Nanobody variants against an Archangiaceae DUF2019 domain-containing protein

The target is a DUF2019 domain-containing protein from Archangiaceae: MKKARLKTLSTENLIEEFRTLSSEHIRAIREGPLGHANRKYETLVAIRGELRERGSEAKHQLLELLTAPDLGTRFWAASSILTFAPHAGERERAEQVLTELAQTQKNSLGFKASMVLEQWKAGTFNPP

The starting nanobody, numbered sequentially rather than by an antibody scheme, is: EVQLVESGGGLVQPGGSLRLSCAASGFTFSDYWMSWVRQAPGKGLEWIGRINTGGSTNYNPSLKSLVTISRDNSKNTLYLQMNSLRAEDTATYYCARIDFGDPLKQYWGQGTTVTVSS

Modelled complex:
Amino acid sequence: MKKARLKTLSTENLIEEFRTLSSEHIRAIREGPLGHANRKYETLVAIRGELRERGSEAKHQLLELLTAPDLGTRFWAASSILTFAPHAGERERAEQVLTELAQTQKNSLGFKASMVLEQWKAGTFNPP
Amino acid sequence: EVQLVESGGGLVQPGGSLRLSCAASGFTFSDYWMSWVRQAPGKGLEWIGRINTGGSTNYNPSLKSLVTISRDNSKNTLYLQMNSLRAEDTATYYCARIDFGDPLKQYWGQGTTVTVSS
């Protein structure tokens, strides 16, 4: 999806697409082919970038996904919030979600959460 | 262009050992965390472990006694040593570069197939 088209969508529609695609990305990793996962990743990154440009209202709607039923969505929301210059409380909420995933998920999702936390603590977490 | 080429797969008997290699090119290998993942036929991806730039490893707890990840930065090569192989270890094994700053994006090679069968 081109970046110019994303600018025409409402923040609410972008958040709904982010929620849906984050679940689908984690499923595509599980089920393959791997190229499908990468395309979903690229779209999620583009949506995240547009949400970041829209400021605090978009960030607040993204924060609501930290409690989504889908754990892939929680992971995507938490790791993305860290890149939105979060206030201390918002940062702590995102870190807590990632910590819970890293501690409770004995699978690729927990592994990814632990890597985000390790890079974040080292000051090297800088996703697009 | 980032390229990762896995090798060393093949047929091995239960209880056997195998070392897989991953040749990396198109990026500064020593600056990146690397990982191994596998996919058994008809199953999802299962992570094996990762190795950071300093050589520190973290493993899937269910596999930690069977695998060792190492790297040789002078050869731009990642290794996976597997011991005491079982039929359930039959899978395609992929090495992956973990993107600096985004563990959600991984570059994978074509994979190398390990078949554990008597």

All structures and binding effects described here, however plausible, are computed and have not been measured.

The first variant carries R50K in CDR2, where the binder's arginine lies against target F111 and M115 and forms a salt bridge with target E118. Predicted binding is about the same, and the starting design stays in place. Lysine keeps these contacts, which suggests that either long, positively charged side chain can serve here. A backbone hydrogen bond also appears between binder P103 and target K112.

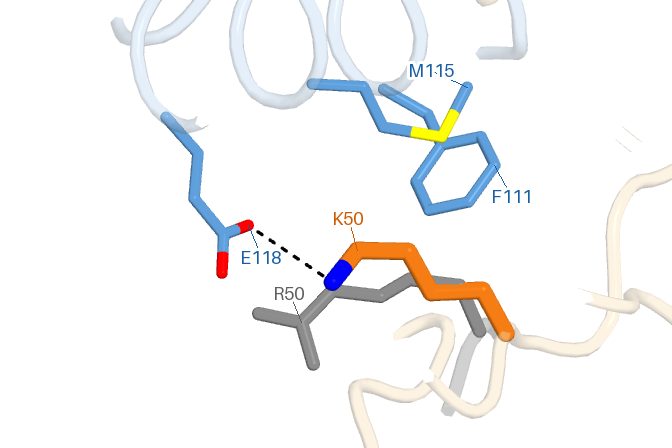
R50K beside target F111, M115 and E118, with the old side chain in gray, the new one in orange and target residues in blue. Only one of the repeated predictions is pictured each time, with dashes for its possible hydrogen bonds; the description keeps to bonds found in a majority of the models.

F100K replaces a CDR3 phenylalanine that has no consistent contact with the target. This variant is predicted to bind far better and becomes the best design so far. The lysine finds no consistent partner either. Binder P103 gains its backbone hydrogen bond to target K112, but that also happens with R50K, to no benefit, so the contacts do not explain the gain. Trading an unused hydrophobic ring for a charged group may favor a suitable loop shape.

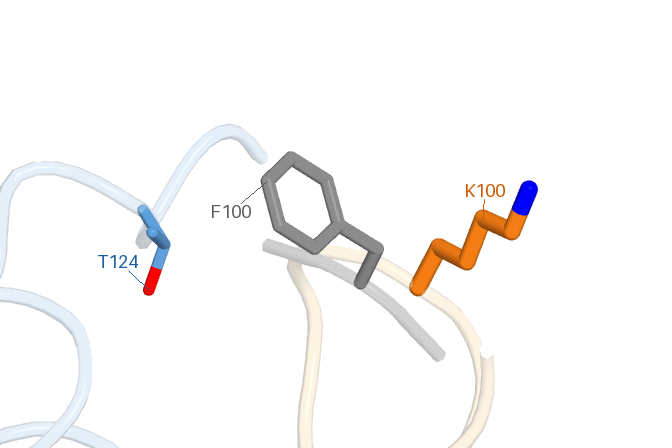
F100K with target T124.

With K100 carried forward, G101T adds a side chain to a CDR3 glycine whose backbone hydrogen-bonds to the backbone of target N126. The variant is predicted to bind better, and the substitution is kept. Threonine preserves that bond, adds another to the N126 backbone and rests against the residue, plausibly securing the loop to the target's C-terminal tail.

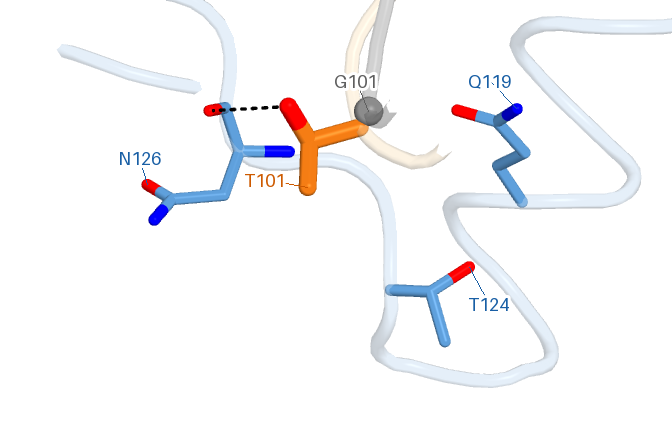
G101T with target Q119, T124 and N126.

P103R changes a CDR3 proline that nestles among target M115, V116, Q119 and F125 and makes the backbone hydrogen bond to K112. Predicted binding is far worse, so the proline stays. The variant cannot be placed on the target with confidence, leaving no new contacts to interpret. A long, charged arginine is probably ill suited to this largely nonpolar patch, and the loop also gives up the stiffness of proline.

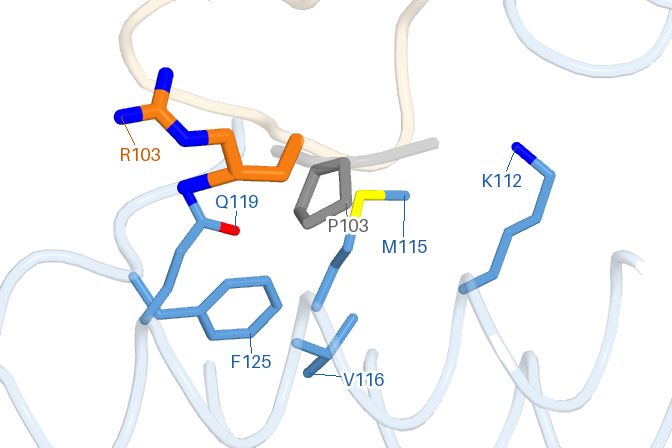
P103R with target K112, M115, V116, Q119 and F125.

N58I/P103Q alters the same proline together with a CDR2 asparagine that only grazes target F111 and S114. The pair is predicted to bind far worse than the best design so far and is dropped. I58 merely brushes target E118. Q103 still meets target M115, V116 and Q119, but loses F125, and its backbone hydrogen bond moves from K112 to Q119. Binder W33 also loses target Q119, and binder T101 its added bond to target N126. This disturbance points to the loss of proline, although the two substitutions are not separated.

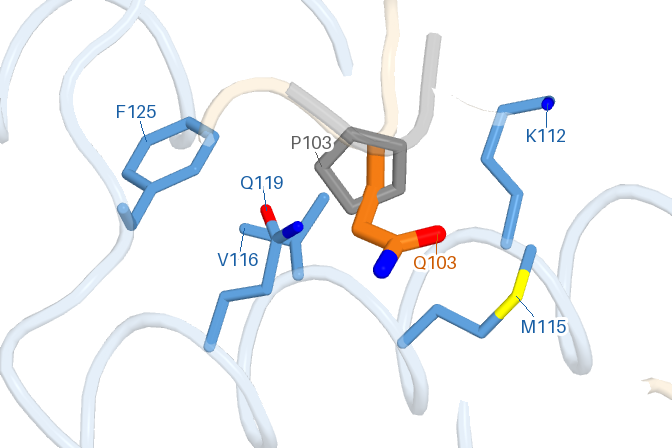
P103Q with target K112, M115, V116, Q119 and F125.

R50L/D102N removes two charges from the binder. R50 pairs with target E118 and touches F111 and M115, while D102 in CDR3 hydrogen-bonds to target Y41 and sits against Y41 and P127. Binding is predicted to be far worse, and neither substitution is kept. No reliable bound arrangement emerges. Losing the salt bridge is a plausible cause, but the share due to D102N is unknown.

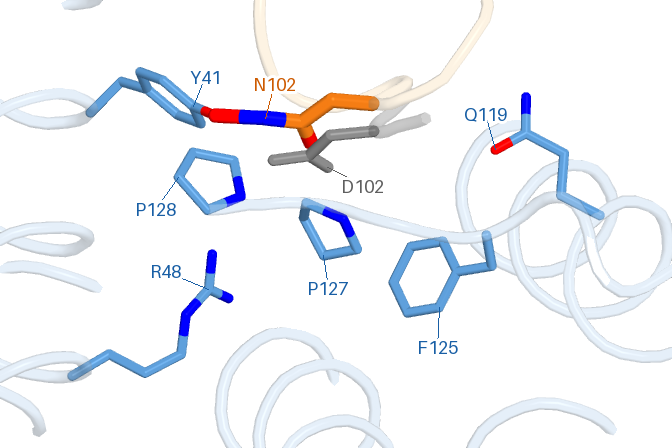
D102N with target Y41, R48, Q119, F125, P127 and P128.

N58L changes only the CDR2 asparagine at the fringe of target F111 and S114. It leaves predicted binding essentially unchanged, so N58 remains. Leucine does settle against F111, as a nonpolar side chain might beside an aromatic ring, but this peripheral contact seems to add little.

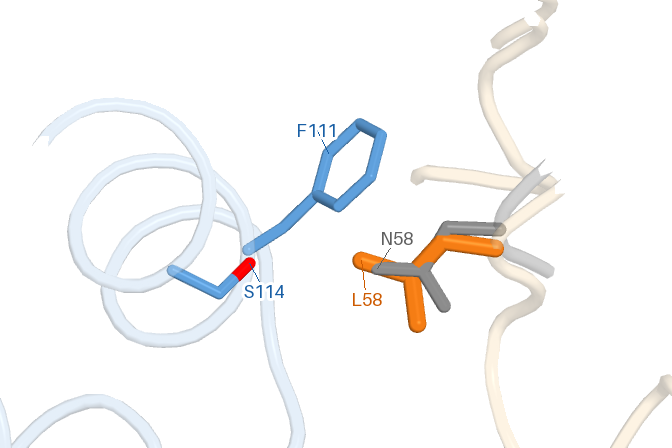
N58L with target F111 and S114.

R50S puts a small polar residue in place of the arginine that spans target F111, M115 and E118. The result is predicted to bind far worse and is set aside. Serine retains only F111. Around it, binder W33 and I98 pick up target F111 and binder W47 meets target S108, while binder W33 and L45 lose target Q119 and L34, respectively. These shifts apparently cannot make up for the missing reach and charge.

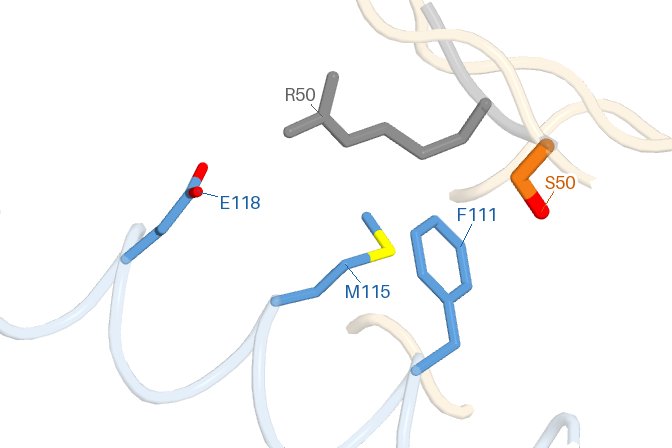
R50S with target F111, M115 and E118.

R50I exchanges the same arginine, with its nonpolar contacts and its salt bridge to target E118, for a branched hydrophobic residue. The prediction is for far worse binding, and R50 is retained. Isoleucine still touches both target F111 and M115, yet cannot pair with E118. Binder W33 again loses target Q119, and new contacts elsewhere, including a backbone hydrogen bond from binder K100 to Q119, do not compensate. Covering the nonpolar surface therefore seems insufficient without the charge.

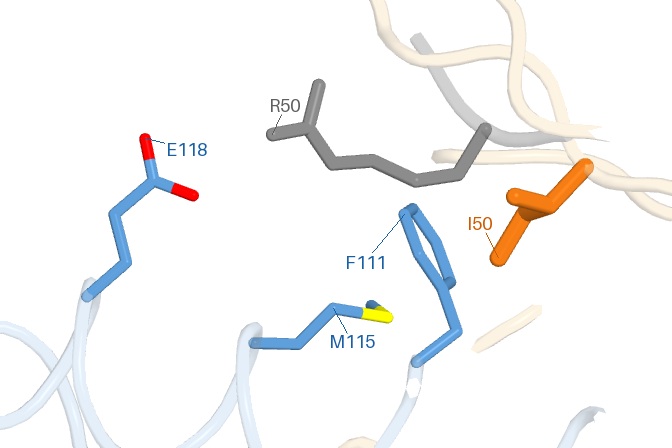
R50I with target F111, M115 and E118.

R50F places an aromatic ring where the arginine meets target F111, M115 and E118. This variant is predicted to bind worse and is not carried forward. The ring lies against target F111, S114, M115 and E118, but the salt bridge is gone, as is a hydrogen bond from binder framework Q39 to the backbone of target E31. Broader contact may explain why it costs less than serine or isoleucine. Of these replacements, only lysine keeps the positive charge, and only lysine preserves predicted binding.

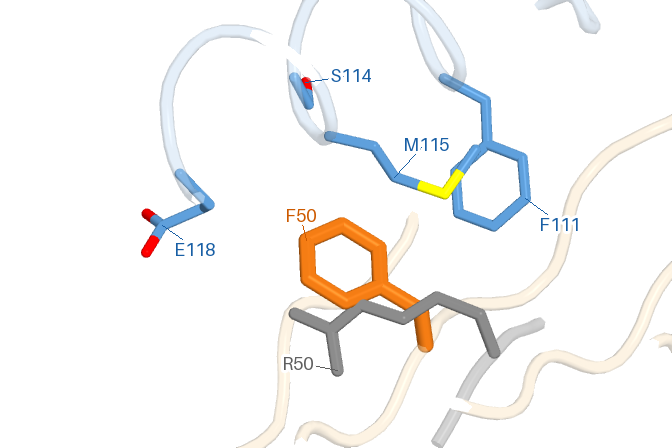
R50F with target F111, S114, M115 and E118.

D99G/L104I makes two changes in CDR3. Binder D99 has a backbone hydrogen bond to target Q119, and binder L104 sits against target Y41, F75, W76 and K112. Together they give better predicted binding, and both join K100 and T101 in the best design so far. G99 keeps the bond to Q119. I104 holds on to the aromatic residues, reaches target V116 and forms a backbone hydrogen bond to K112. Isoleucine's branching may fit this hydrophobic pocket more closely, or shedding the aspartate may help the loop; neither can be credited alone.

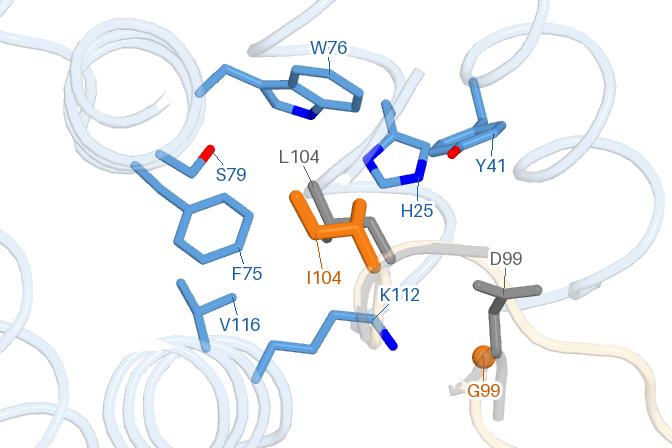
D99G/L104I with target H25, Y41, F75, W76, S79, K112 and V116.

G99L adds a bulky side chain to the new glycine, which engages target Q119 through its backbone. There is no appreciable change in predicted binding, and G99 stays. Leucine keeps that bond. Binder K100 gains backbone hydrogen bonds to target Q119 and T124, binder D102 gains one to Q119, and binder W47 loses target N107. Glycine's flexibility thus appears unnecessary, perhaps because this position meets the target only through the main chain.

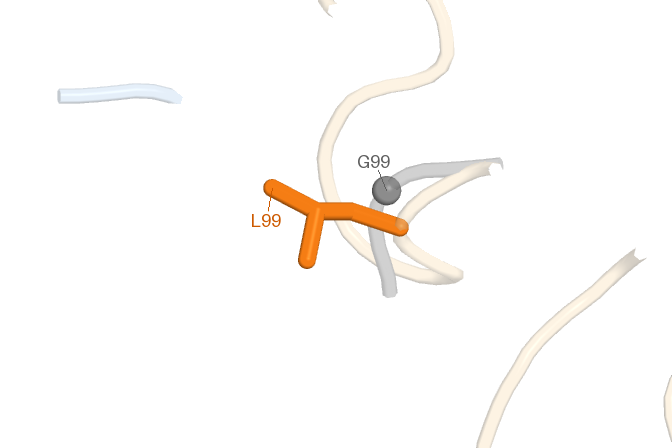
G99L, with no target residue near enough to be drawn.

G99S/K105Y changes that glycine, backbone-bonded to target Q119, along with a CDR3 lysine that lies on target Y41 and forms a salt bridge with target E42. The combination is predicted to bind worse and is discarded. S99 keeps the backbone bond, while Y105 touches target N38 and Y41 but has no salt bridge. Binder Q39, L45 and I104 also lose contacts with target E31, R30 and V116, respectively. Since position 99 tolerates leucine, the lost charge at 105 is the likelier cause, though it is not isolated here.

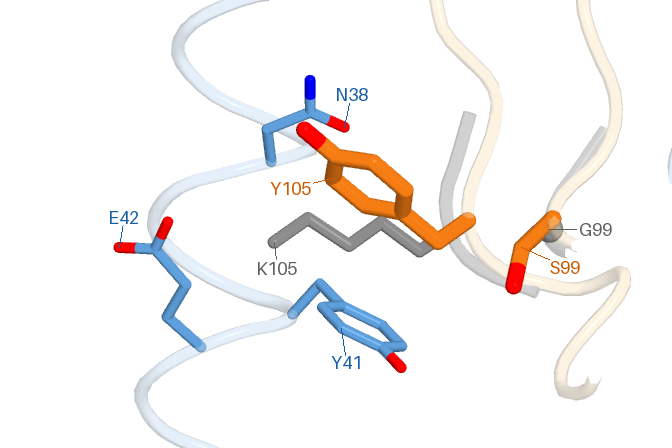
G99S/K105Y with target N38, Y41 and E42.

P103Q/K105D replaces both the proline seated among target M115, V116, Q119 and F125 and the lysine that meets target Y41 and E42. Far worse binding is predicted, so the best design so far stands. Q103 only skims F125, and D105 has no lasting contact. Binder Y107 now reaches target N38 and E42, but binder G99 loses its bond to Q119 and binder D102 no longer rests on Y41. The loop probably sits differently without its proline and with an acid near E42, and either change could contribute.

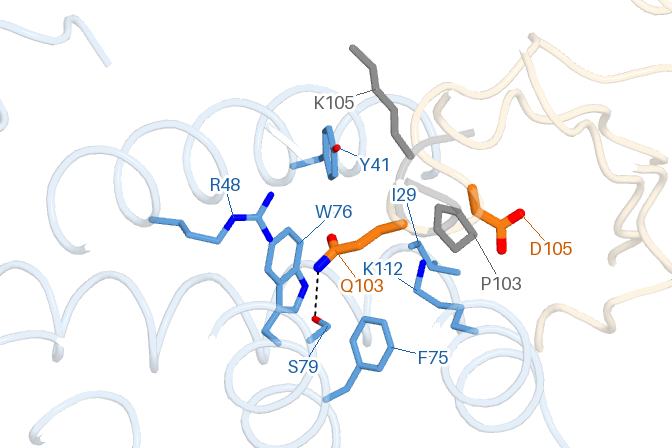
P103Q/K105D with target I29, Y41, R48, F75, W76, S79 and K112.

T101G returns to glycine the CDR3 threonine that leans on target N126 and hydrogen-bonds to its backbone. The variant is predicted to bind about as well, and T101 is retained. Only the bond between the two backbones survives at this position. Binder W108 gains target I29 and A37 and binder R50 regains target M115, while binder G99 and I104 lose target Q119 and V116, respectively. The earlier advantage of threonine seems to depend on the surrounding loop, which now carries D99G/L104I.

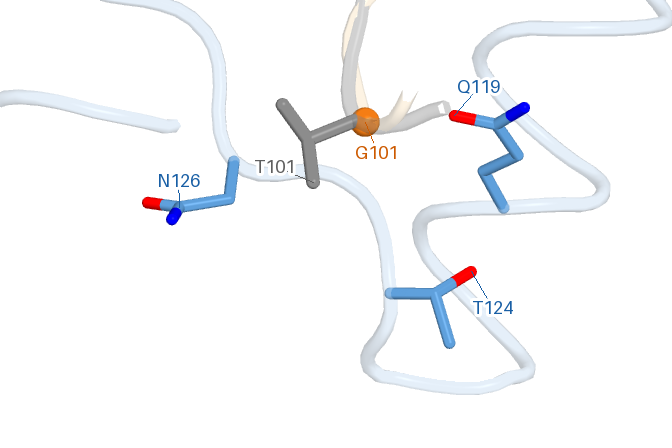
T101G with target Q119, T124 and N126.

K100H swaps a CDR3 lysine that now makes only glancing contact with target Q119 and T124. Predicted binding holds level, and the lysine stays. Histidine is just as loosely engaged with the same residues, and binder D102 gains a backbone hydrogen bond to Q119. Because histidine is mostly uncharged at neutral pH, the benefit of F100K may owe more to removing phenylalanine than to adding a positive charge.

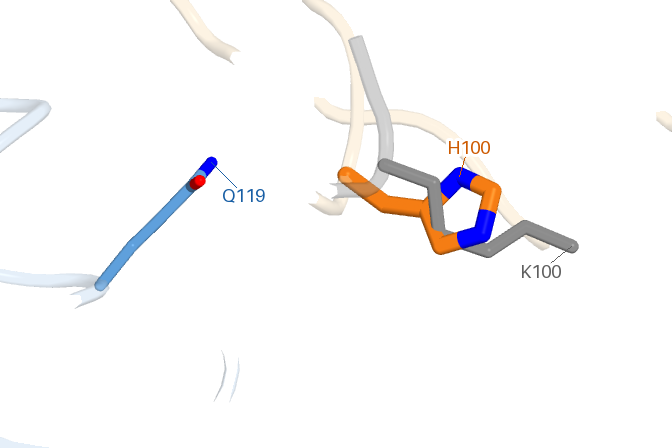
K100H with target Q119.

I104Y enlarges the CDR3 isoleucine that fits against target Y41, F75, W76 and V116 and makes a backbone hydrogen bond to K112. It is predicted to bind far worse, and I104 remains. Tyrosine touches the aromatic residues and K112 but loses V116 and the hydrogen bond. Binder L45 also stops resting on target R30, and binder Q106 loses its backbone bond to target N38. A pocket that accepts leucine and isoleucine is probably too tight for the larger ring and its polar hydroxyl.

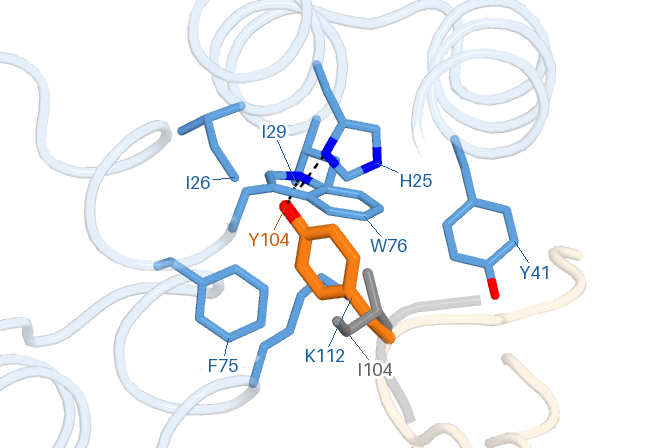
I104Y with target H25, I26, I29, Y41, F75, W76 and K112.

K105D, on its own, reverses the charge of the lysine that lies along target Y41 and pairs with E42. Binding is predicted to be worse, and the substitution is rejected. Aspartate still touches Y41, but the salt bridge disappears, and binder G99, I104 and Q106 lose contacts with target Q119, V116 and N38, respectively. A preference for positive charge opposite E42 fits this and both paired variants at 105. The milder penalty than with P103Q/K105D also suggests that losing the proline does harm of its own.

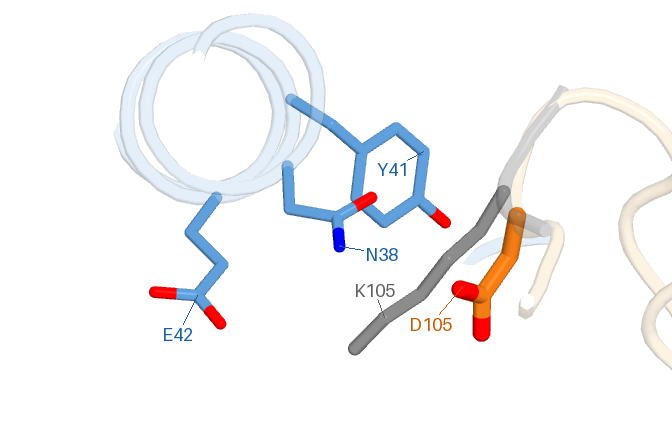
K105D with target N38, Y41 and E42.

The best design overall is D99G/F100K/G101T/L104I, which has a confidently modelled interface and is predicted to bind far better than the start. Its sequence is: EVQLVESGGGLVQPGGSLRLSCAASGFTFSDYWMSWVRQAPGKGLEWIGRINTGGSTNYNPSLKSLVTISRDNSKNTLYLQMNSLRAEDTATYYCARIGKTDPIKQYWGQGTTVTVSS

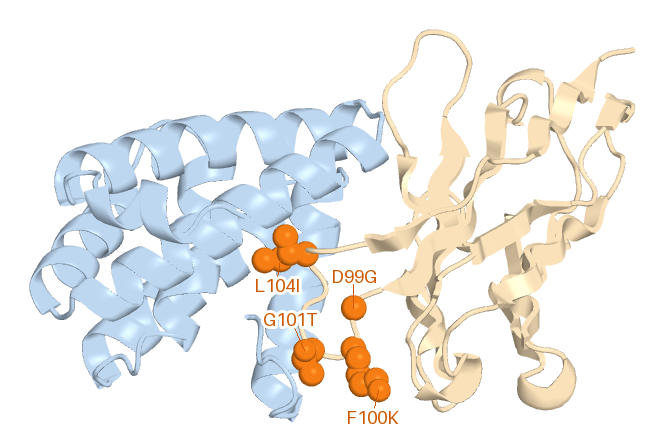
The final complex, with the target in pale blue, the binder in pale orange and the side chains that differ from the start as orange spheres.

Against this target, the predictions favor a compact, nonpolar center in CDR3: proline at binder position 103 against target M115, V116, Q119 and F125, and an aliphatic residue such as isoleucine at 104 against target Y41, F75 and W76. They also favor positive charge on either side, with arginine or lysine at binder position 50 for target E118 and lysine at 105 for target E42. Binder D102 hydrogen-bonds to target Y41, and binder W33, I98, Q106 and the framework residues Q39, L45, W47 and W108 extend the modelled interface, although no variant isolates their contributions.

Binder positions 58, 99 and 101 allow more freedom, and position 100 fares well with lysine or histidine in place of phenylalanine. Extra contacts at these edges do not reliably improve predicted binding. The changes to avoid, by these predictions, are removing the positive charge at 50, removing or reversing it at 105, replacing P103 with a long polar side chain, and putting a ring as large as tyrosine at 104.